# Mutating a helical minibinder against a Xanthomonas YCII-related protein

The surface that the binder covered on its target, a YCII-related domain-containing protein from Xanthomonas, consisted of a helical stretch and the strands and loops beside it. Glutamines and an arginine lay around a more hydrophobic patch of leucine, tyrosine and proline.

Target sequence: MVYIITLTYRVAAQALSVHLQAHQQWLRAQLDAGLFLAAGPSDDGMGGIVLAHTTDRTALERAVAADPFVVHQLVDVSVQGFTPVVRAEGFLNG

Starting binder, 76 residues: MSERMKRIRRKLRRTAEEYERLADLGYDSEALYEVAENGYKILEEGSDDDIEFSYLESKIILRLYRKEGYPVEYVD

A model of the two together, with the target as the first chain:
Amino acid sequence: MVYIITLTYRVAAQALSVHLQAHQQWLRAQLDAGLFLAAGPSDDGMGGIVLAHTTDRTALERAVAADPFVVHQLVDVSVQGFTPVVRAEGFLNG
Amino acid sequence: MSERMKRIRRKLRRTAEEYERLADLGYDSEALYEVAENGYKILEEGSDDDIEFSYLESKIILRLYRKEGYPVEYVD
């Protein structure tokens, strides 16, 4: 299943900057592990969006809960899953 | 090194320099020096992907600083 994870900032830039390095390290680790497919800032500038692919929602939620931004209560989190029954050629190929 | 990656490396360096400049002015100095130092470290040690991720994330926080009224002079 594919998951859309929305992180929305709840604090000012100062608090985010304190944990930015740890957040970036967490994000890199989840990308390297293959859990995350893509991540980037939301276009409204108020947070970030992560695209994940897994069969294990509980493991996904544990990984999201380990984000330093979540640990330090800097963001609100939304997790929505869907099955990509219609998809472009090459999407999740393999 | 590709022209695209030369541009991204330059942008990350400029972003790290802007965090350092704000810290020199006394804004959140401990945190902002750490952000700047991490950016410089990634420029020296990071893969192309590490550099691009660091640039994108640090740029967004810098834009938040500007929106909050800090005297940001550079953000792409």

Helix 3 of the binder supplied most of the starting interface, from a salt bridge between its D50 and target R28 to a hydrogen bond between its E68 and the backbone of target A13. Helix 2 lay against target S17, V18, Q21 and Q24. All structures and effects described here came from computational prediction rather than measurement, and real binding may differ.

## Candidate 1: F53Y+I60Q

According to the prediction, the F53Y+I60Q variant bound the target far better than the starting design. On helix 3, F53 had only grazed target Q24, whereas Y53 settled against target L27, G40 and P41. I60 had rested on target Y9 and P41. Q60 stayed against Y9, reached target G45, and hydrogen-bonded to Y9 and the backbone of target G47. Binder L64 also picked up target M46.

An amide plausibly suited this site, where a tyrosine and accessible backbone offered polar partners, but the two mutations could not be credited separately. This candidate became the current lead.

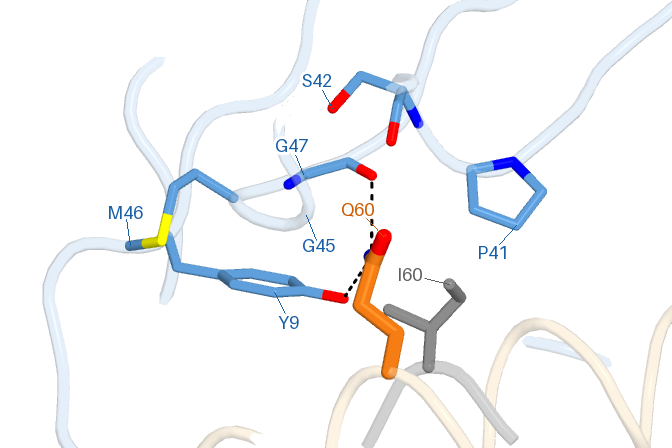
I60Q beside target Y9, P41, G45 and G47, with the old side chain in gray, the new one in orange and target residues in blue. Dashes in these pictures mark polar contacts in a single prediction; the text counts only contacts that most of the models share.

## Candidate 2: L32F+Y53F+Q60F

For L32F+Y53F+Q60F, the predicted call was much weaker binding than the current lead's. The binder could not be placed reliably, so there were no new contacts to read. L32, on helix 2, had merely brushed target S17. The other two mutations removed the hydroxyl of Y53 and the amide that had bonded to target Y9 and G47, and either loss might have mattered.

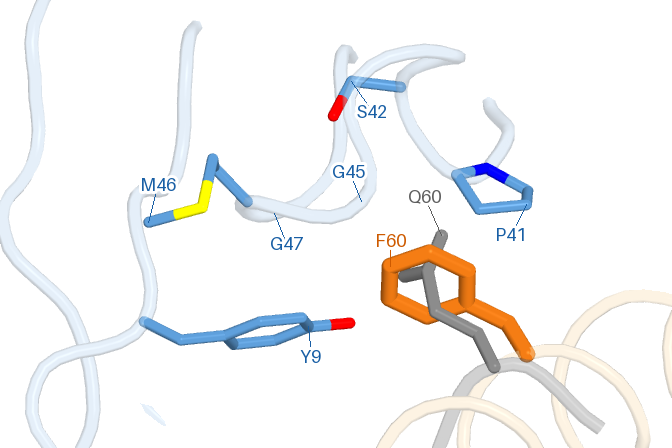
Q60F near target Y9, P41, G45 and G47.

## Candidate 3: D50S+L64V

D50S+L64V was likely, relative to the current lead, to be strongly detrimental to binding. Again no dependable pose emerged. Serine lacked the charge for the salt bridge to target R28, and valine was probably too short to reach target Y9 and M46 as L64 had. Two well-separated holds on helix 3 may thus have loosened at once.

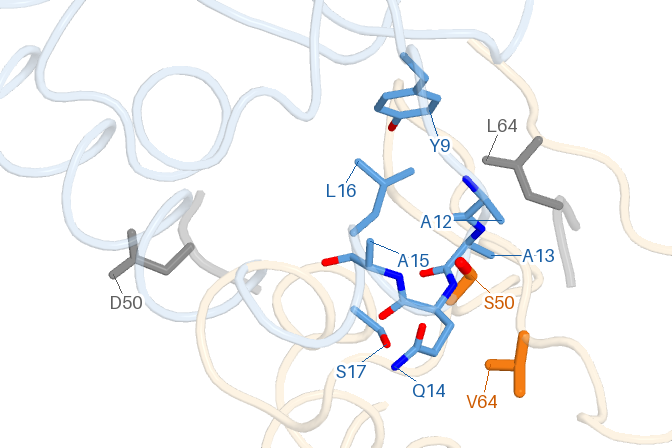
The D50S+L64V variant laid onto the earlier design's pose, with target Y9, A13 and L16.

## Candidate 4: N38F+L64M

Modeling suggested that, with N38F+L64M, the binder gained affinity over the current lead. On helix 2, N38 had touched target Q21 and hydrogen-bonded to target Q24. F38 gave up the bond and lay against both glutamines, whose methylenes and flat amides can support a ring. M64 kept the contact with target Y9 but exchanged target M46 for A13 and L16, perhaps because an unbranched chain could bend toward the target helix. Binder Y53 added target A39. Both mutations were carried forward.

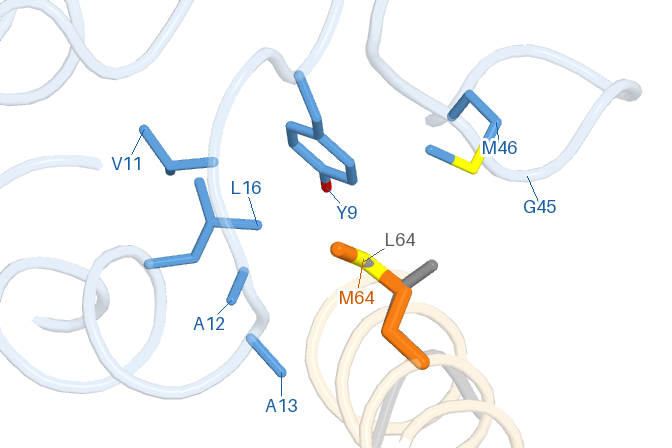
L64M among target Y9, A13, L16 and M46.

## Candidate 5: F38Y+E57F+M64L

The binder with F38Y+E57F+M64L was predicted to underperform the current lead. Y38 kept the same partners as F38. E57 had touched target L20 and hydrogen-bonded to target H23 and Q24, while F57 traded those bonds for contact with target Y9, L20, H23 and F69. L64 swung back from target A13 and L16 to M46, and binder Q60 gained a bond to the backbone of target S42. The added contacts did not bring a net gain, though which mutation cost most was unclear.

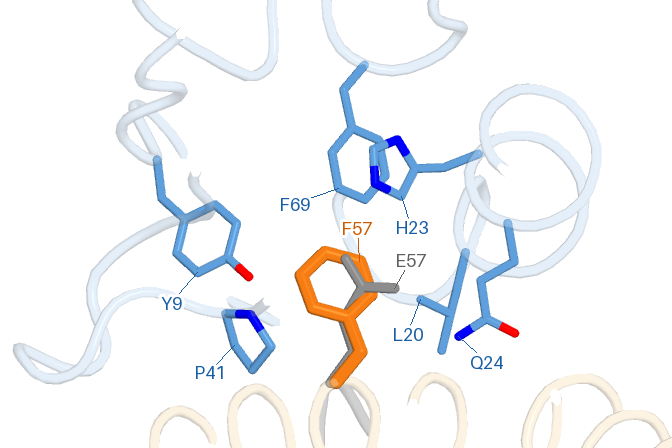
E57F among target Y9, L20, H23, Q24 and F69.

## Candidate 6: D50Y+L56A+E57N

By the prediction, the D50Y+L56A+E57N variant bound far worse than the current lead. Y50 replaced the salt bridge with packing against target Q24 and R28 and a bond to the Q24 backbone. A56 still touched target P41, but N57 scarcely reached target L20, H23 and Q24. Binder Y53 left P41 and bonded to H23, and binder S54 bonded to Q24. The new hydrogen bonds apparently could not make up for the lost charge pair and thinner central packing.

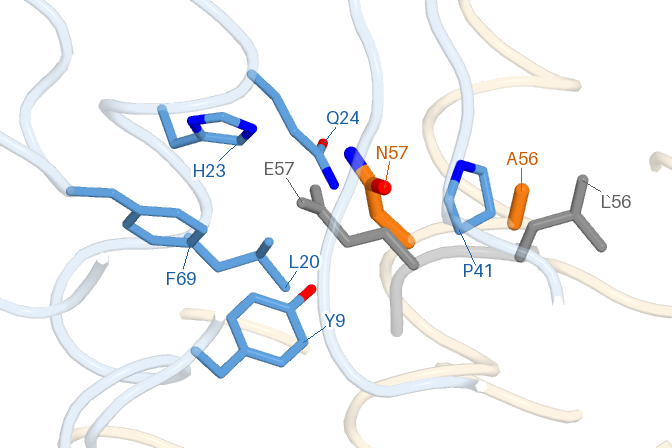
E57N and L56A with target L20, H23, Q24 and P41.

## Candidate 7: D28Q+F38Y+I61M

D28Q+F38Y+I61M drew a prediction of sharply reduced binding against the current lead. Q28, in a binder loop, kept its contact with target Q14 and added a bond to that residue's backbone. Y38 remained on target Q21 and Q24. M61 held target L16 and L20 but shifted from A13 to S17. Binder E57 gained packing against target Q24 and binder E68 against A13, while Y53 lost target A39. These modest rearrangements did not explain so large a drop.

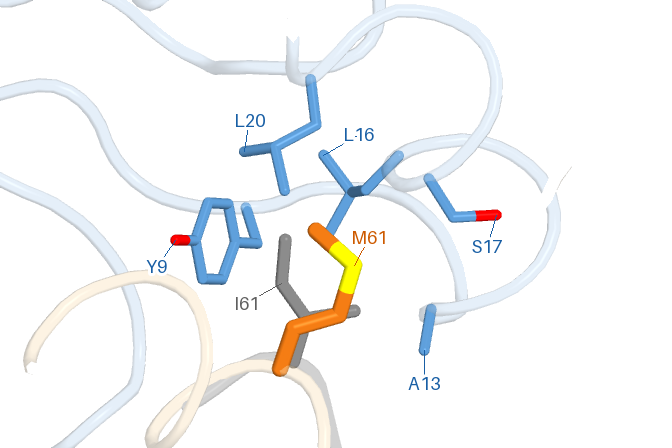
I61M facing target A13, L16, S17 and L20.

## Candidate 8: Y53L+Y65L

Relative to the current lead, Y53L+Y65L was expected to be very harmful to binding, and the modeled complex was too uncertain to interpret. Y53 had spanned target Q24, L27 and the A39–P41 strand. Y65 had covered target A13, Q14 and S17 and hydrogen-bonded to the serine. Leucine has neither the reach nor the hydroxyl of tyrosine, so either site could have suffered.

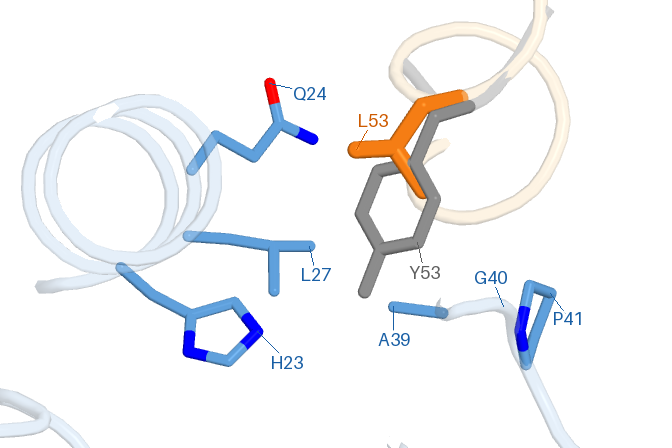
Y53L beside target Q24, L27, A39, G40 and P41.

## Candidate 9: E57K+E68R

Modeling indicated that, upon E57K+E68R, the binder lost much of the current lead's affinity. No trustworthy placement was found. E57 had bonded to target H23 and Q24, and E68 to the backbone of target A13. Both mutations reversed a charge and turned hydrogen-bond acceptors into donors, which probably mismatched at least one site.

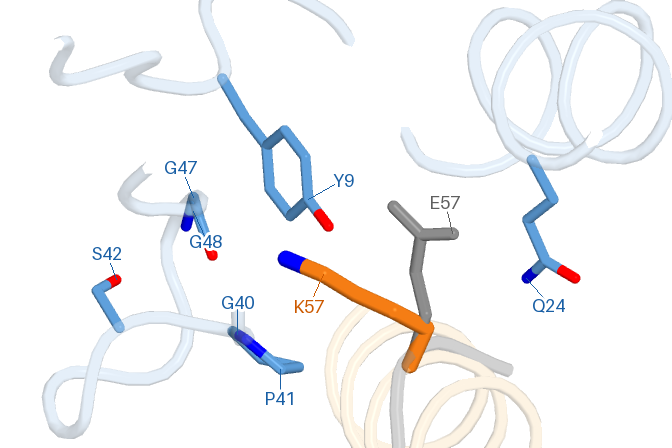
E57K, laid onto the earlier design's pose, near target Y9, Q24 and P41.

## Candidate 10: L56W+Q60W

The binder with L56W+Q60W fell far short of the current lead in predicted binding. W56 touched only target P41, as leucine had. W60 retained target G45 but lost its hold on target Y9 and the bond to G47. Binder Y53 bonded to target H23 while coming away from A39 and P41, which suggested that the bulky indoles had propped helix 3 off the target strand.

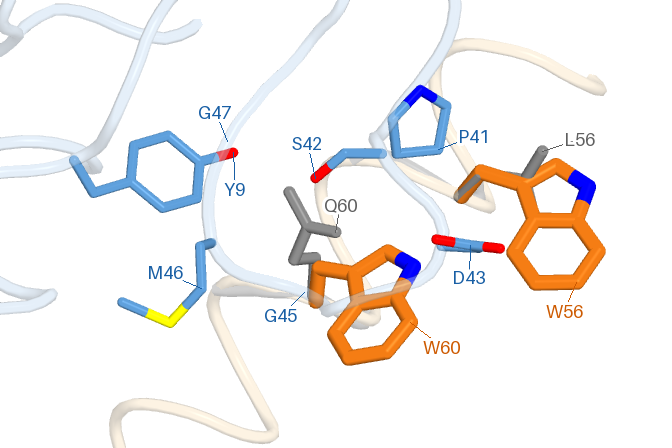
Q60W and L56W with target Y9, P41, G45 and G47.

## Candidate 11: A16L+K41R+E57L

The A16L+K41R+E57L variant was predicted to bind better than the current lead. Binder position 16, on helix 1, had no lasting target contact before or after. K41 on helix 2 had none either, but R41 hydrogen-bonded to target Q21. L57 stayed on target L20 and gave up the glutamate's bonds to H23 and Q24. Binder Y53 now touched and bonded to target H23, leaving A39, and binder F38 extended onto L20.

Leucine may have spared the cost of burying a carboxylate beside target L20, although the arginine or an effect within the binder could also have contributed. All three mutations passed into the current lead.

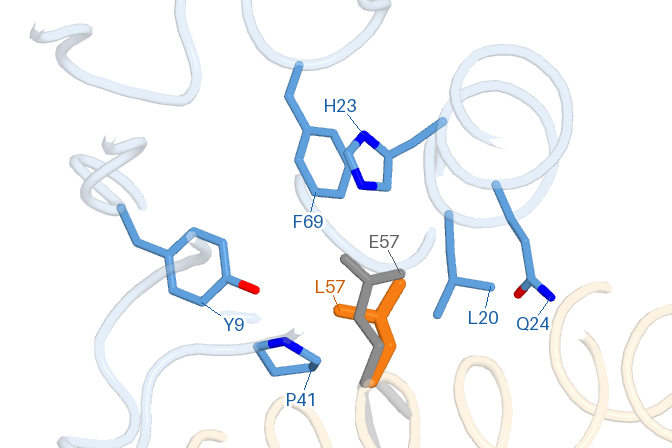
E57L facing target L20, H23 and Q24.

## Candidate 12: Y19Q+D50E

For Y19Q+D50E, the computed verdict was weaker binding than the current lead's. Y19 on helix 1 had skimmed target S17, and Q19 made no persistent contact. E50 preserved the salt bridge and also lay against target R28. Binder A31 gained S17, but I61 lost target A13 and Y65 lost target Q14. Either the longer acid or the missing ring might have nudged the helices out of position.

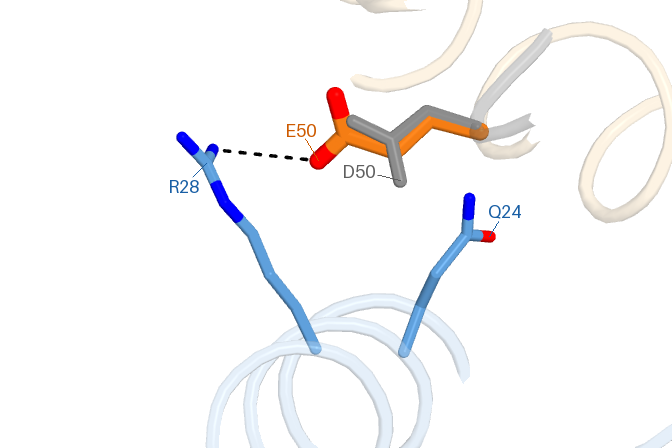
D50E beside target Q24 and R28.

## Candidate 13: L57E+Q60S

L57E+Q60S was likely detrimental to binding compared with the current lead. The restored E57 kept target L20 and bonded to Q24, but binder F38 no longer packed against L20, nor Y53 against target H23. S60 touched only target G45, evidently too short to bridge target Y9 and G47. This fitted a preference for leucine at 57 without isolating it.

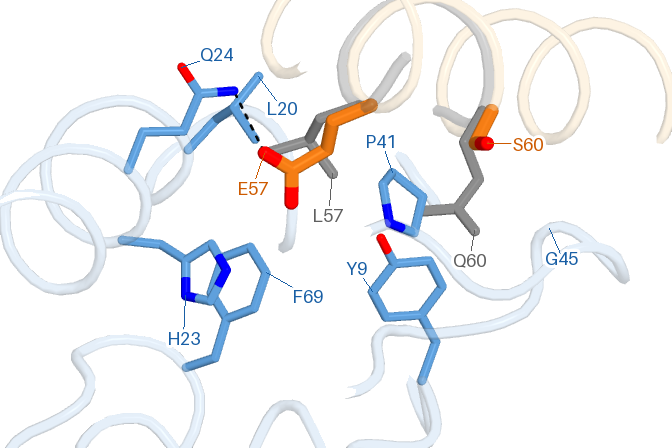
L57E and Q60S with target Y9, L20, H23, Q24 and G45.

## Candidate 14: A31I+Q60V

Modeling suggested that, with A31I+Q60V, the binder roughly retained the current lead's affinity. On helix 2, A31 had hardly reached target S17 and V18, whereas I31 lay against both and against target Q14. V60 kept target G45 but lost Y9 and G47. Binder D28 gained a bond to Q14, and V35 lost target L20. New packing at 31 may have offset the losses at 60, or those bonds may have mattered less than they appeared to. Neither mutation was kept.

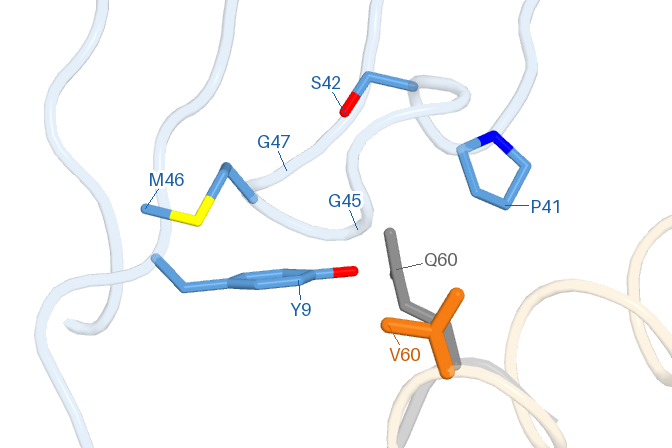
Q60V near target Y9, G45 and G47.

## Candidate 15: F38L+E68I

The binder with F38L+E68I was expected to trail the current lead by a wide margin. L38 held target L20 and Q21 but no longer reached Q24. E68 had rested on target A12 and bonded to the A13 backbone, whereas I68 only brushed target Q14. Binder Y70 gained a bond to Q14, but D28 lost that residue and D50 lost its backbone bond to Q24. A carboxylate suits the free backbone amides at the start of a helix, where target A13 sat, and isoleucine could offer them no partner.

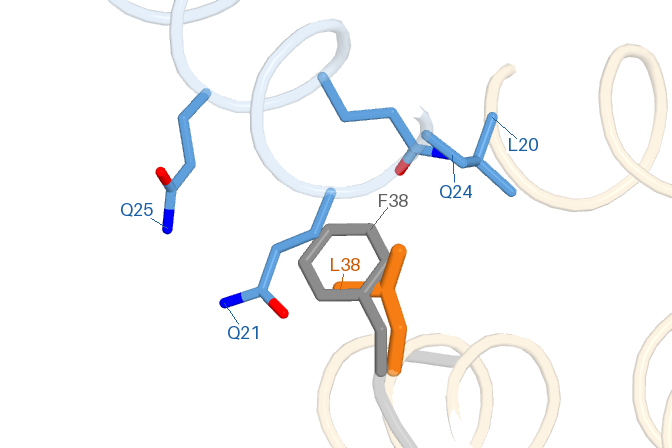
F38L against target L20, Q21 and Q24.

## Candidate 16: L32T+V35G+E68F

According to the prediction, the L32T+V35G+E68F variant bound far worse than the current lead. T32, like leucine, only skimmed target S17. G35 nearly abandoned the valine's contacts with target S17 and L20, and glycine may also have loosened helix 2. F68 found target V11 and Q14 but left A12 and the A13 backbone. Binder D28 lost Q14, and both I61 and Y65 lost A13, suggesting that this end of the interface had lifted.

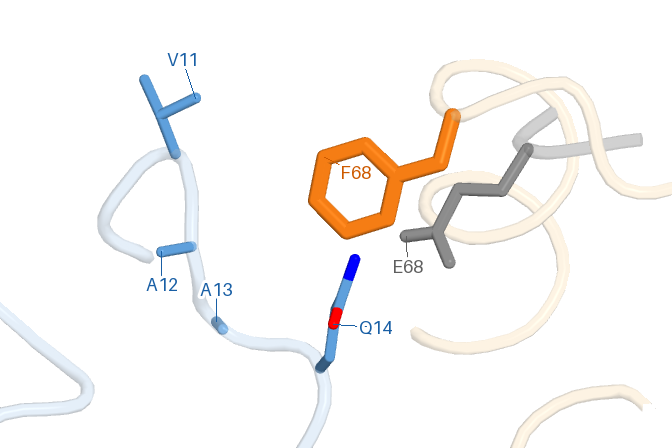
E68F beside target V11, A12, A13 and Q14.

## The combined mutations: A16L+N38F+K41R+F53Y+E57L+I60Q+L64M

The best design was candidate 11, which also carried the mutations of candidates 1 and 4. It was predicted to bind far better than the start, with a confidently modeled interface.

Final sequence: MSERMKRIRRKLRRTLEEYERLADLGYDSEALYEVAEFGYRILEEGSDDDIEYSYLLSKQILRMYRKEGYPVEYVD

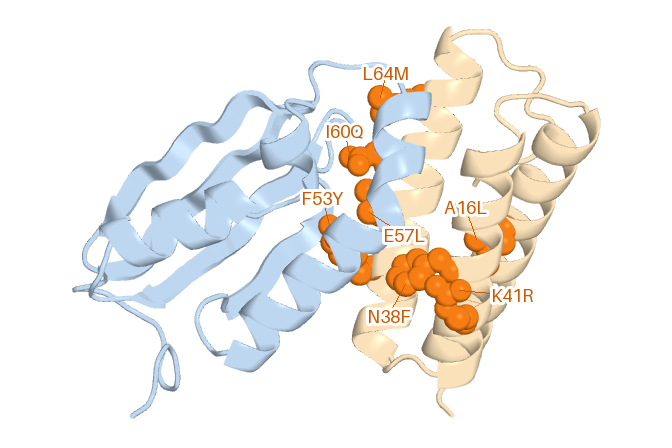
The whole final complex, with the target in pale blue, the binder in pale orange and side chains that differ from the start as orange spheres.

The predictions favored a helix 3 with a nonpolar middle and polar anchors, though every preference was inferred from mutations made in groups. Binder L57, I61 and M64 supplied medium-sized hydrophobic chains for target Y9, A13, L16 and L20. Tyrosine at 53 spanned the target helix and strand while bonding to H23, and tyrosine at 65 bonded to target S17. Glutamine at 60 linked target Y9 and G47, although valine was tolerated alongside A31I. At the ends, aspartate at 50 paired with target R28 and glutamate at 68 with the A13 backbone. Helix 2 completed the cover of target S17, L20, Q21 and Q24 with valine at 35, phenylalanine at 38 and arginine at 41.

The predictions disfavored combinations that put large aromatics at 60, tyrosine at 38 or methionine at 61, trimmed the side chains at 35, 38, 53, 64 or 65, or replaced the acids at 50 and 68, even when new contacts appeared elsewhere.